# Recognizing the surface of a sugar epimerase

An arginine on a loop of D-psicose/D-tagatose/L-ribulose 3-epimerase offers a binder two kinds of chemistry: a charged tip that donates hydrogen bonds and an aliphatic stem to pack against. Nearby, hydrophobic side chains mingle with acidic and basic ones. This enzyme is the target of an 88-residue helical minibinder. All structures and binding outcomes here are computational predictions, and none has been measured.

Target sequence: MKLGIHAYAWCSEWSDATIGLIDRTAGLELDFIEIPLMTLDRFDPAAVKKRLADAGLDAVTSTVLLRGTDITSPDADVRANGIAYLKDCVRATAAMGLTSFSGVVYAEHVKETNDRPTAREWELAAEGLREAAKIGQEYGVLIGLEPVNRYESNLINTCEQALALKRMIGEPNIRLHLDTYHMNIEEKSFYGATKAAGGDLIHYHLCENDRGIPGTGLVDWNSIFKALGELDYRGYAALESFVDTTDNMKTWVWRQLAPDGDTLVREGVAYIRGLMRKYGLQS

Starting binder: MIFTREEEISQLGTGLVSQVEREAKKDPNSLAARALRKVKSPEDRRELFALAREAARRVLSSSDSNLVSEAYRVLRRYMREWLEEKDR

Co-folded model of the target and the binder:
């Protein structure tokens, strides 16, 4: 299993100004950095590729769709923009020399709605992601669907729903991305959901139930790592932290959950490495 | 994780530039085609993206419907003004 960190541990936006976080991540003896693509116009993928190569560091990319890129929107212009944006994310991932792209890529993240999702919205998500998947096949890029909690999407909340959408898309490079923070609300079993993802699992966000230091909260880490061990999981897993962000309202983290971001990362990595040793997942 | 206004502006703005490119390809006599012909340097490209971001910012602060079409209409106005400055 490859162990990494999401760049949001240290920044609120990925840009040319944050490319040095690649060296910081390599200095922590992590296997990879997760690079957010929400602001594609703020950085040069070729410069990122060079920096990763120079540091000997792997990476994965992620994003969320927003109001202007919602591929399930009733507005056809918004849907077309969202599909174009996903294709741009795929091409940027490939331009960085990378093969793993994932996130909330099926609908607007934190969509304001009073309704359950419609069959039409499911169909629109599948259509848009099929177009993105076909570009991904051209560029050798996998696309992971990330279920999120009920407060952040009304469409895909569970692994089972992500697998249903994957079947509707019908493209071989559609895969799964799981997140322990979201699973703590939506799943009946961490073990069961991880096993159900099976060979489709390409990425895992490792986040405590309260976004505090992994191991200090309610997440059943042993059940997750037991399932990963049984799968012989060789994919990516990243810590996700927001302790040092000045945008606490954007994360809904109101309490000081660690003394600082570096403490969360250091202690969280040590805890996760202990689980990796216990369950035979050392890289 | 919650979205931020800058991410919304970036995603919408990038899409508006893609729409300029599509319009220019469809109609070489369009305002979009004229704007793209003035993009001769990396700085010109940055200026075009900045116009698109400002159009996106304006519409995201004031409209919940026809988001892309309204933002493109605003961008067309900004590109017209920009072209006038380039032709001085």
């Amino acid at each position: 299993m490859k162990l990494g960190i999401h760049a949001y541990a240290w920044c609120s936006e990925w840009s040319d100004a944050t490319i040095g976080l690649i060296d910081r991540t390599a200095g922590l003896e992590l296997d990879f950095i997760e690079i957010p693509l929400m602001t594609l116009d703020r950085f040069d993928p070729a410069a990122v590729k060079k920096r990763l190569a120079d540091a000997g560091l792997d990476a994965v990319t992620s994003t969320v769709l927003l109001r202007g890129t919602d591929i399930t929107s009733p507005d056809a212009d918004v849907r077309a923009n969202g599909i174009a944006y996903l294709k741009d994310c795929v091409r940027a991932t490939a331009a960085m020399g990378l093969t793993s792209f994932s996130g909330v890529v099926y609908a607007e993240h934190v969509k304001e709605t009073n309704d359950r999702p419609t069959a039409r919205e499911w169909e629109l998500a599948a259509e848009g992601l099929r177009e993105a998947a076909k570009i991904g096949q051209e560029y050798g890029v996998l696309i992971g669907l990330e279920p999120v909690n009920r407060y952040e999407s009304n469409l895909i909340n569970t692994c089972e729903q992500a697998l249903a959408l994957k079947r509707m898309i019908g493209e071989p490079n559609i895969r799964l991305h799981l997140d322990t923070y979201h699973m703590n609300i939506e799943e009946k079993s961490f073990y069961g959901a991880t096993k159900a993802a099976g060979g489709d699992l390409i990425h895992y966000h490792l986040c405590e139930n309260d976004r505090g230091i992994p191991g200090t909260g309610l997440v059943d880490w042993n059940s997750i790592f037991k399932a990963l061990g049984e799968l012989d999981y060789r994919g990516y897993a990243a810590l996700e932290s927001f302790v040092d962000t000045t945008d606490n309202m954007k994360t809904w983290v109101w309490r000081q959950l660690a003394p600082d971001g570096d403490t969360l990362v250091r202690e969280g990595v040590a805890y996760i490495r202990g689980l990796m040793r216990k369950y035979g997942l050392q890289s | 994780m919650i979205f931020t206004r800058e991410e919304e502006i970036s995603q919408l703005g990038t899409g508006l530039v893609s729409q300029v490119e599509r319009e220019a390809k469809k109609d070489p006599n369009s305002l979009a085609a004229r704007a793209l012909r003035k993009v001769k340097s990396p700085e010109d490209r940055r200026e075009l993206f900045a116009l698109a971001r400002e159009a996106a910012r304006r519409v995201l602060s004031s409209s919940d419907s026809n988001l892309v079409s309204e933002a493109y209409r605003v961008l067309r106005r900004y590109m017209r003004e920009w072209l006038e400055e380039k032709d001085r």

Each design is made from, and compared with, the incumbent, meaning the best design so far.

## The binder's N-terminus and first helix

The first design is M1I+E8K. The binder's M1 packs on the target's Y8 and F242, with backbone hydrogen bonds to H109 and E152, while its E8 lies against the target's L66. Compared with the starting binder, the pair produces far looser predicted binding and is dropped. No reliable pose emerges. Either a branched side chain at the terminus or the charge reversal could be responsible.

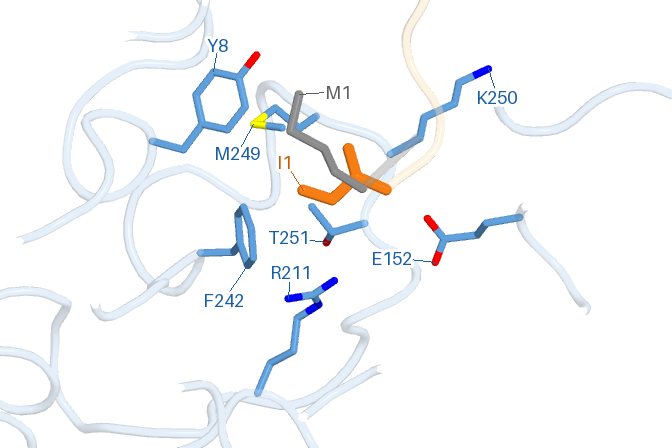
M1I near the target's Y8, E152 and F242, with the old side chain gray, the new one orange and target residues blue. These views use one predicted model apiece and draw its polar contacts as dashes; the text follows the consensus of the predictions, so the two can differ.

In Q11F+S63K, the binder's Q11 is the better-connected residue: it hydrogen-bonds to the target's T69, Y85 and V64 backbone and packs on L66. Its S63 only grazes the target's R67. Modelled affinity falls far below the incumbent's, and the complex cannot be placed with confidence. Phenylalanine cannot replace an amide's hydrogen bonds, which is a plausible cause, though a lysine near R67 may also hurt.

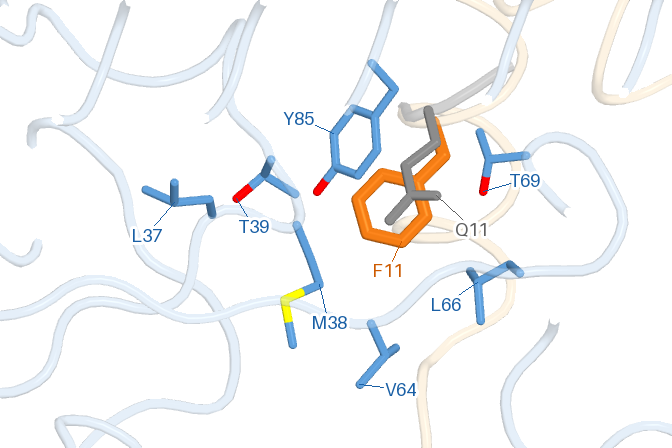
Q11F with the target's V64, L66, T69 and Y85.

Next comes T14Y+G15A, in helix 1. The binder's T14 hardly reaches the target's D41 and D88, and its G15 merely brushes N81. With both mutations applied, predicted binding goes up, and this design becomes the incumbent. Y14 packs on the target's L40, Y85 and D88 and hydrogen-bonds to D88, while A15 rests on N81. The larger side chains probably fill unused space, and alanine favors a helix more than glycine does, but their shares cannot be separated. The binder's N-terminus also shifts, bringing T4 against the target's S12 and E13.

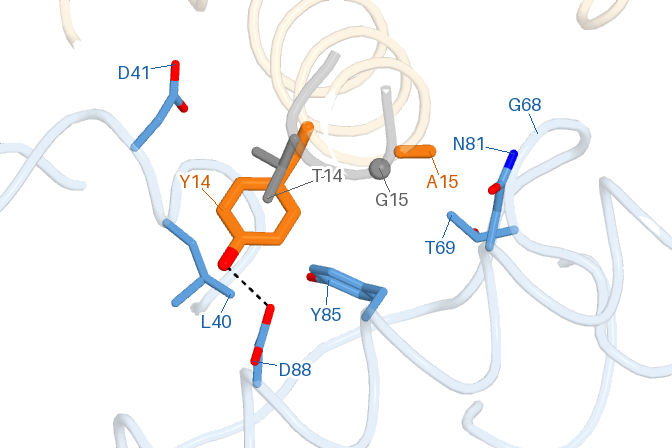
T14Y+G15A with the target's L40, N81, Y85 and D88.

M1E alters the binder's first residue, which now packs on the target's V110 and K250. It produces much looser computed binding and is discarded. The glutamate finds no lasting partner, and the neighboring I2 and T4 lose contacts as well. Methionine's flexible, nonpolar chain seems to help seat the whole terminus in a way a carboxylate cannot.

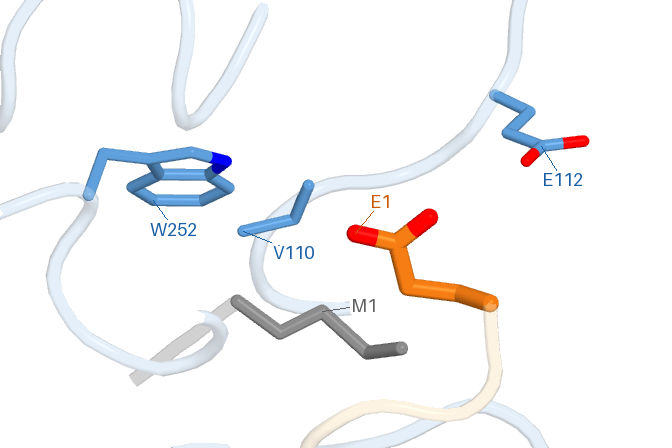
M1E near the target's V110, E112 and W252, with the old binder laid onto the new pose.

Variant S10D replaces a binder serine that packs on the target's T39 and hydrogen-bonds to D41. Predicted affinity decreases relative to the incumbent, so serine stays. The aspartate keeps the T39 contact and forms a salt bridge with the target's R42, but it also sits close to D41. Repulsion between the carboxylates probably outweighs the new ion pair.

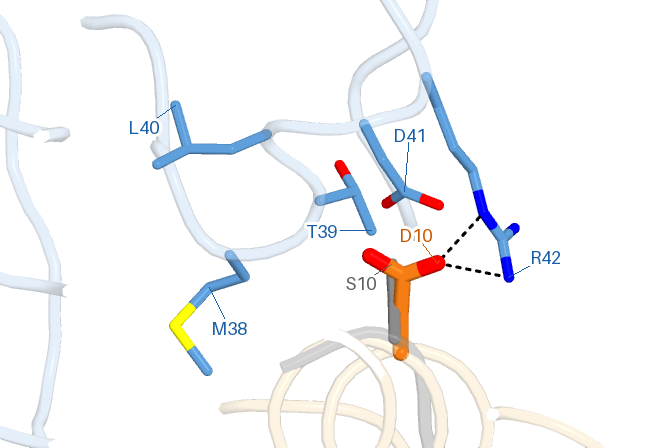
S10D with the target's T39, D41 and R42.

## The target's L66–R67 loop and the binder's N-terminal segment

In helix 4, the binder's L67 packs on the target's R67. If L67F is applied, binding is predicted to go up, and the mutation is carried forward. F67 touches the same arginine, and elsewhere the binder's R22 comes to rest on the target's N81. A flat ring can lie favorably against arginine, but the contacts alone do not explain the gain.

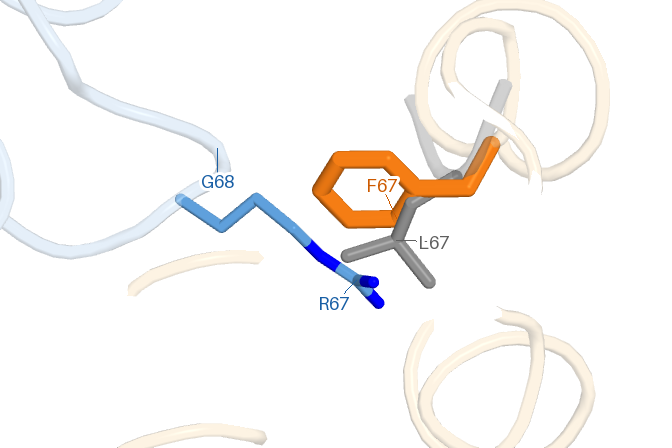
L67F beside the target's R67 and G68.

F3K+F67M changes that ring and another. The binder's F3 packs on the target's M38, L66, H109 and K250 and shares a backbone hydrogen bond with K250; its F67 lies on R67. The pair produces far looser modelled binding and is not kept. M67 still touches R67, whereas K3 retains only the L66 packing and hydrogen-bonds to the H109 backbone. Placing a charge in a largely hydrophobic patch is the likelier fault, although neither mutation is tested alone.

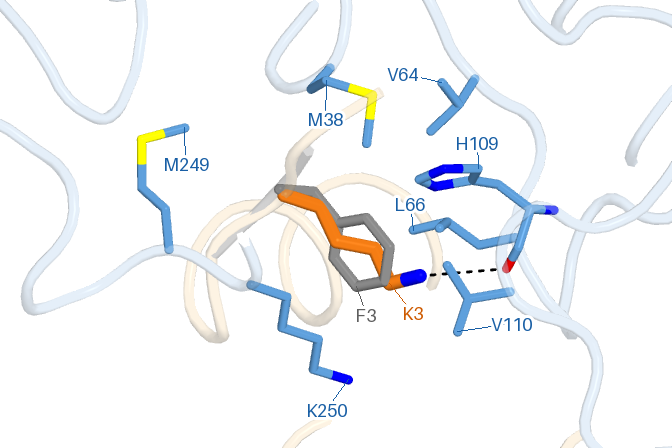
F3K with the target's M38, L66, H109 and K250.

Variant I2P+F67I involves the binder's I2, which packs on the target's F242, M249, K250 and T251, and again the ring on R67. Predicted affinity roughly matches that of the incumbent, which stands. P2 keeps all those partners except K250, I67 still packs on R67, and the binder's E8 gains a salt bridge to that arginine. Compact nonpolar residues appear adequate in this combination, so an aromatic at position 67 is not essential.

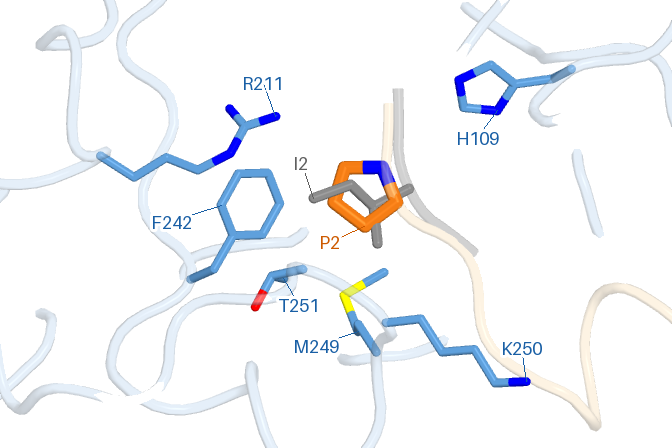
I2P with the target's F242, M249, K250 and T251.

## The target's D41, L66 and S12–E13 loop

The binder's F49, in helix 3, packs on the target's D41. If F49Y is applied, computed binding stays about flat, and phenylalanine is retained. Y49 makes the same contact, and its hydroxyl seems to find no partner on the target.

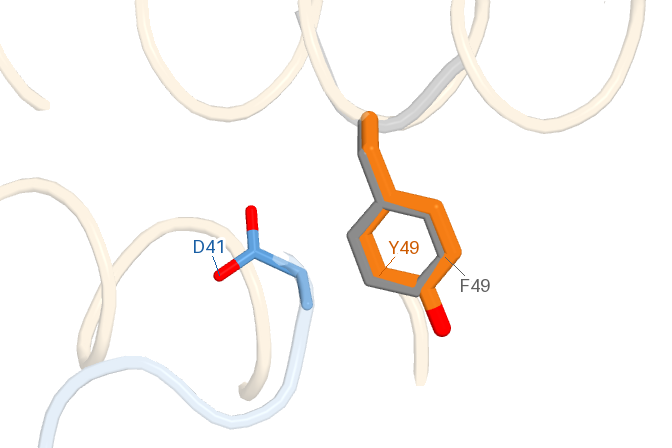
F49Y beside the target's D41.

F3L+E8Q returns to the binder's F3, lodged among the target's M38, L66, H109 and K250, and to its E8, also on L66. Compared with the incumbent, the pair produces about equivalent predicted binding and is not adopted. L3 packs on the target's M38, V64 and L66, Q8 stays on L66, and the binder's first two residues rearrange. This suggests that hydrophobic character matters more than a ring at position 3, and that position 8 can do without a negative charge.

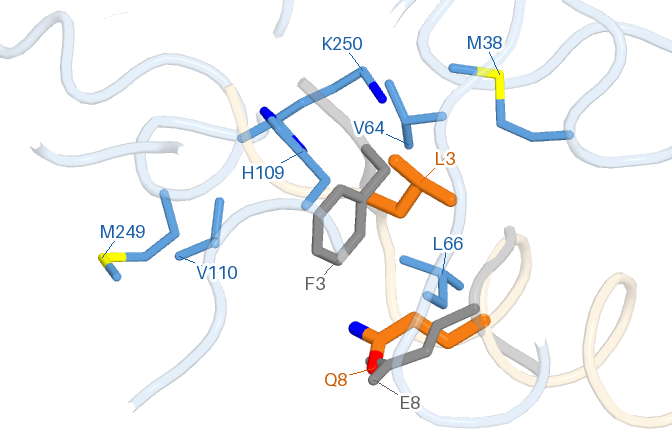
F3L+E8Q with the target's M38, V64, L66 and H109.

In variant T4S+E81R, the binder's T4 packs on the target's S12, E13, N248 and M249 and hydrogen-bonds to E13; its E81, in helix 4, has no persistent contact with the target. Modelled affinity increases, making this the incumbent. S4 keeps the E13 bond and adds one to the S12 backbone, while the binder's I2 gains a backbone hydrogen bond to the target's Y8. Losing the methyl group may let the loop settle better. R81 remains out of contact, but an effect through the fold or overall charge cannot be excluded.

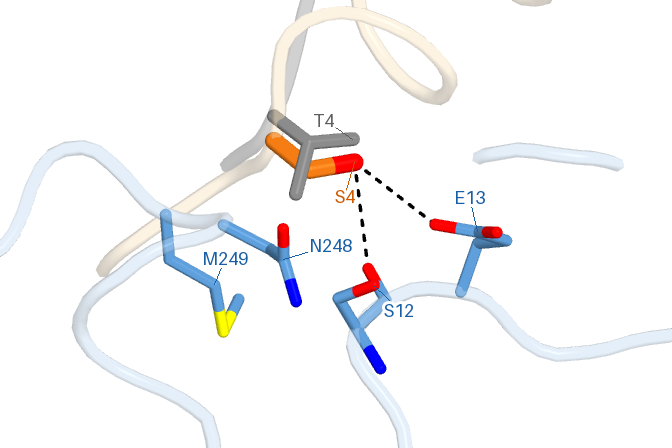
T4S with the target's S12, E13, N248 and M249.

## The glutamates of helix 1

The design E6H+Y14F alters the binder's E6, which forms a salt bridge with the target's R42, and its Y14, which packs on L40, Y85 and D88 and hydrogen-bonds to D88. With both applied, predicted binding drops steeply, and the design is set aside. H6 hydrogen-bonds to the target's E13 and R42 but makes no salt bridge. F14 packs on L40, D41 and D88, without the Y85 contact or the hydrogen bond. Either polar loss, or both, could account for the fall.

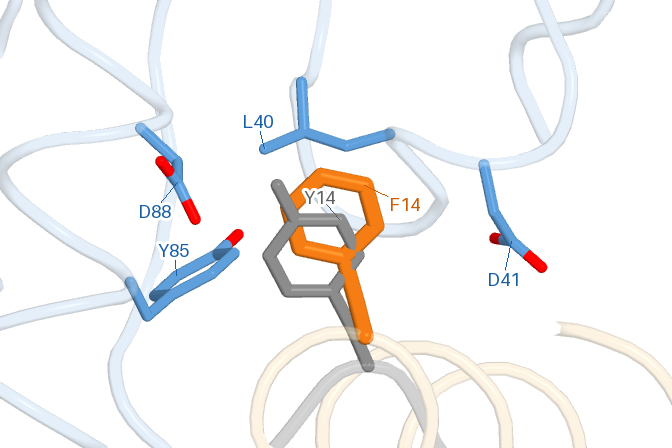
Y14F with the target's L40, D41, Y85 and D88.

In E7L+S62E, the binder's E7 hydrogen-bonds to the target's Y8 and packs on Y8, E13 and M38, while the backbone of its S62 bonds to R67. The pair produces far looser computed binding and is rejected. L7 touches only E13, E62 makes no stable contact, and the binder's I2 loses its hold on the target's Y8 and F242. The interface thus gives up hydrogen bonds in separate regions, and each loss may contribute.

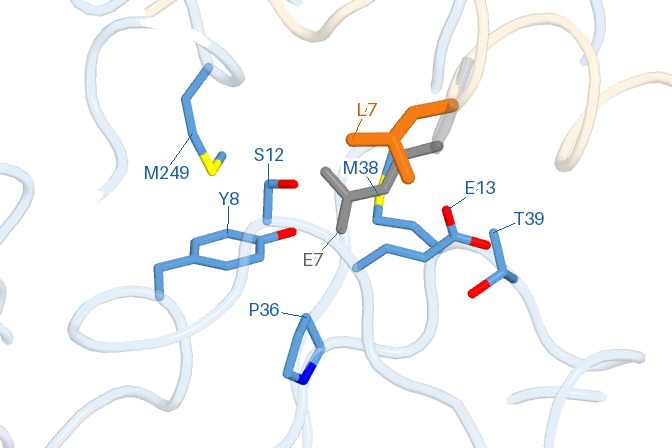
E7L with the target's Y8, E13 and M38.

Variant I2M+E7L again removes the glutamate bonded to the target's Y8. It also changes the binder's I2, whose backbone bonds to Y8 and which packs on R211, F242, M249, K250 and T251. Predicted affinity decreases, and the incumbent remains. L7 again touches only E13. M2 moves to the target's V110 and W252 and takes over the backbone bond to K250 from the binder's F3, which also leaves L66. The terminus rearranges in both designs containing E7L, hinting that the glutamate holds it in place, though the mutation is never isolated.

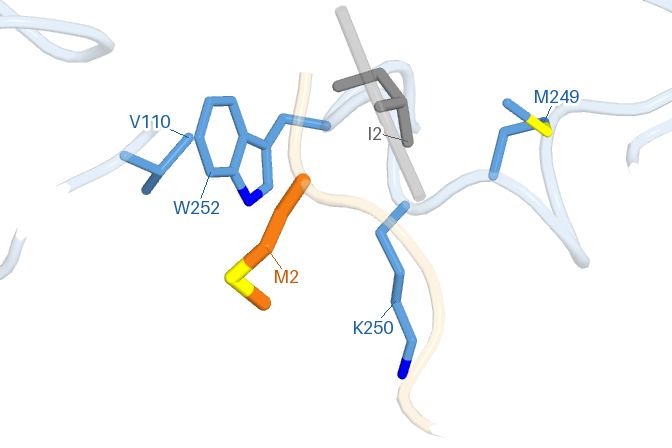
I2M with the target's V110, K250 and W252, with the old binder laid onto the new pose.

## The binder's rings at positions 3 and 49

F3Y+S63N changes the binder's F3, which packs on the target's M38, L66, H109 and K250, and its S63, at the fringe of R67. If both are applied, binding is expected to stay roughly level, and neither is carried forward. Y3 reproduces the phenylalanine's contacts, including the backbone bond to K250, and N63 remains marginal. The patch apparently accepts a hydroxyl so long as the ring is preserved.

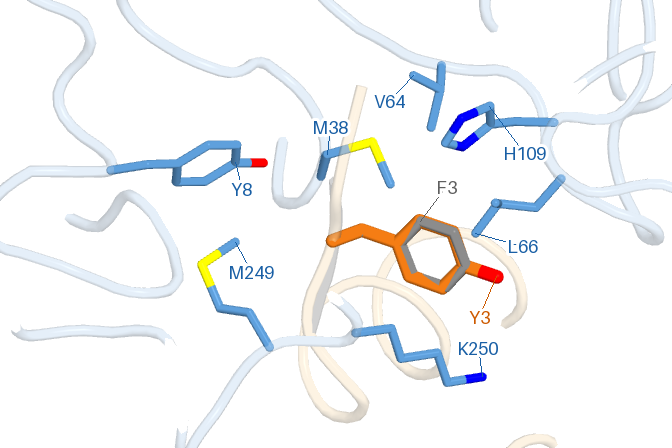
F3Y with the target's M38, L66, H109 and K250.

F49Y is tried again, now in the binder carrying S4 and R81, where F49 still packs on the target's D41. It produces about equivalent predicted binding, leaving the incumbent unchanged. Y49 keeps that contact, while the binder's S4 loses its hydrogen bond to the target's E13. Once more the hydroxyl seems to add nothing.

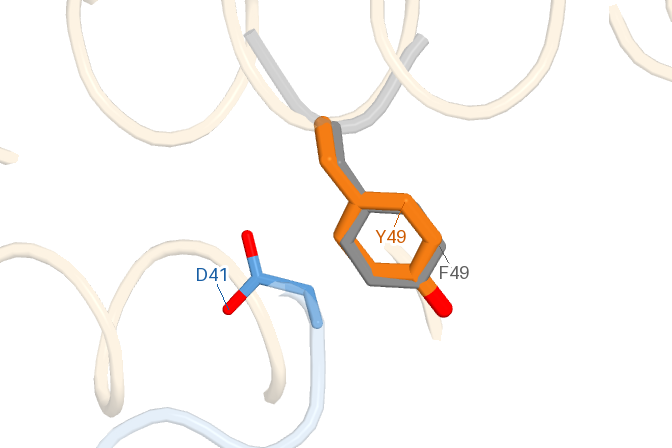
F49Y against the target's D41.

## The whole interface

The best design overall carries T4S+T14Y+G15A+L67F+E81R. It has a confidently modelled interface and is predicted to bind far better than the starting binder.

Final binder: MIFSREEEISQLGYALVSQVEREAKKDPNSLAARALRKVKSPEDRRELFALAREAARRVLSSSDSNFVSEAYRVLRRYMRRWLEEKDR

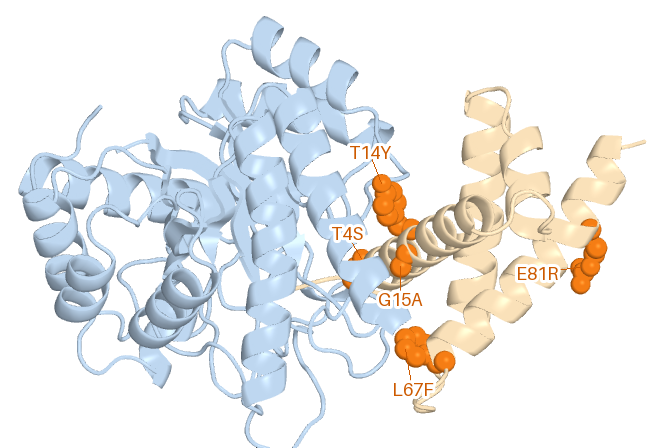
The final complex, with the target pale blue, the binder pale orange and side chains that differ from the start as orange spheres.

The predictions favor a nonpolar N-terminus on the binder: methionine at position 1, isoleucine or proline at 2 against the target's F242 and M249, and phenylalanine, tyrosine or leucine at 3 against M38 and L66. A small hydroxyl side chain follows, with serine at 4 bonding to the target's S12 and E13.

Along helix 1, they favor specific polar partners: the binder's E6 for the target's R42, E7 for Y8, Q11 for T69 and Y85, and Y14 for D88, with alanine at 15 against N81. These preferences are inferred from paired mutations. Farther along the binder, phenylalanine at 67 is preferred to leucine against the target's R67, with isoleucine tolerated in one combination, and either phenylalanine or tyrosine serves at 49.

The clearest things to avoid are negative charges at binder position 1 and at position 10, beside the target's D41. With less certainty, the predictions also argue against lysine at 3, the M1I+E8K combination, and nonpolar replacements that remove the hydrogen bonds at 7, 11 or 14.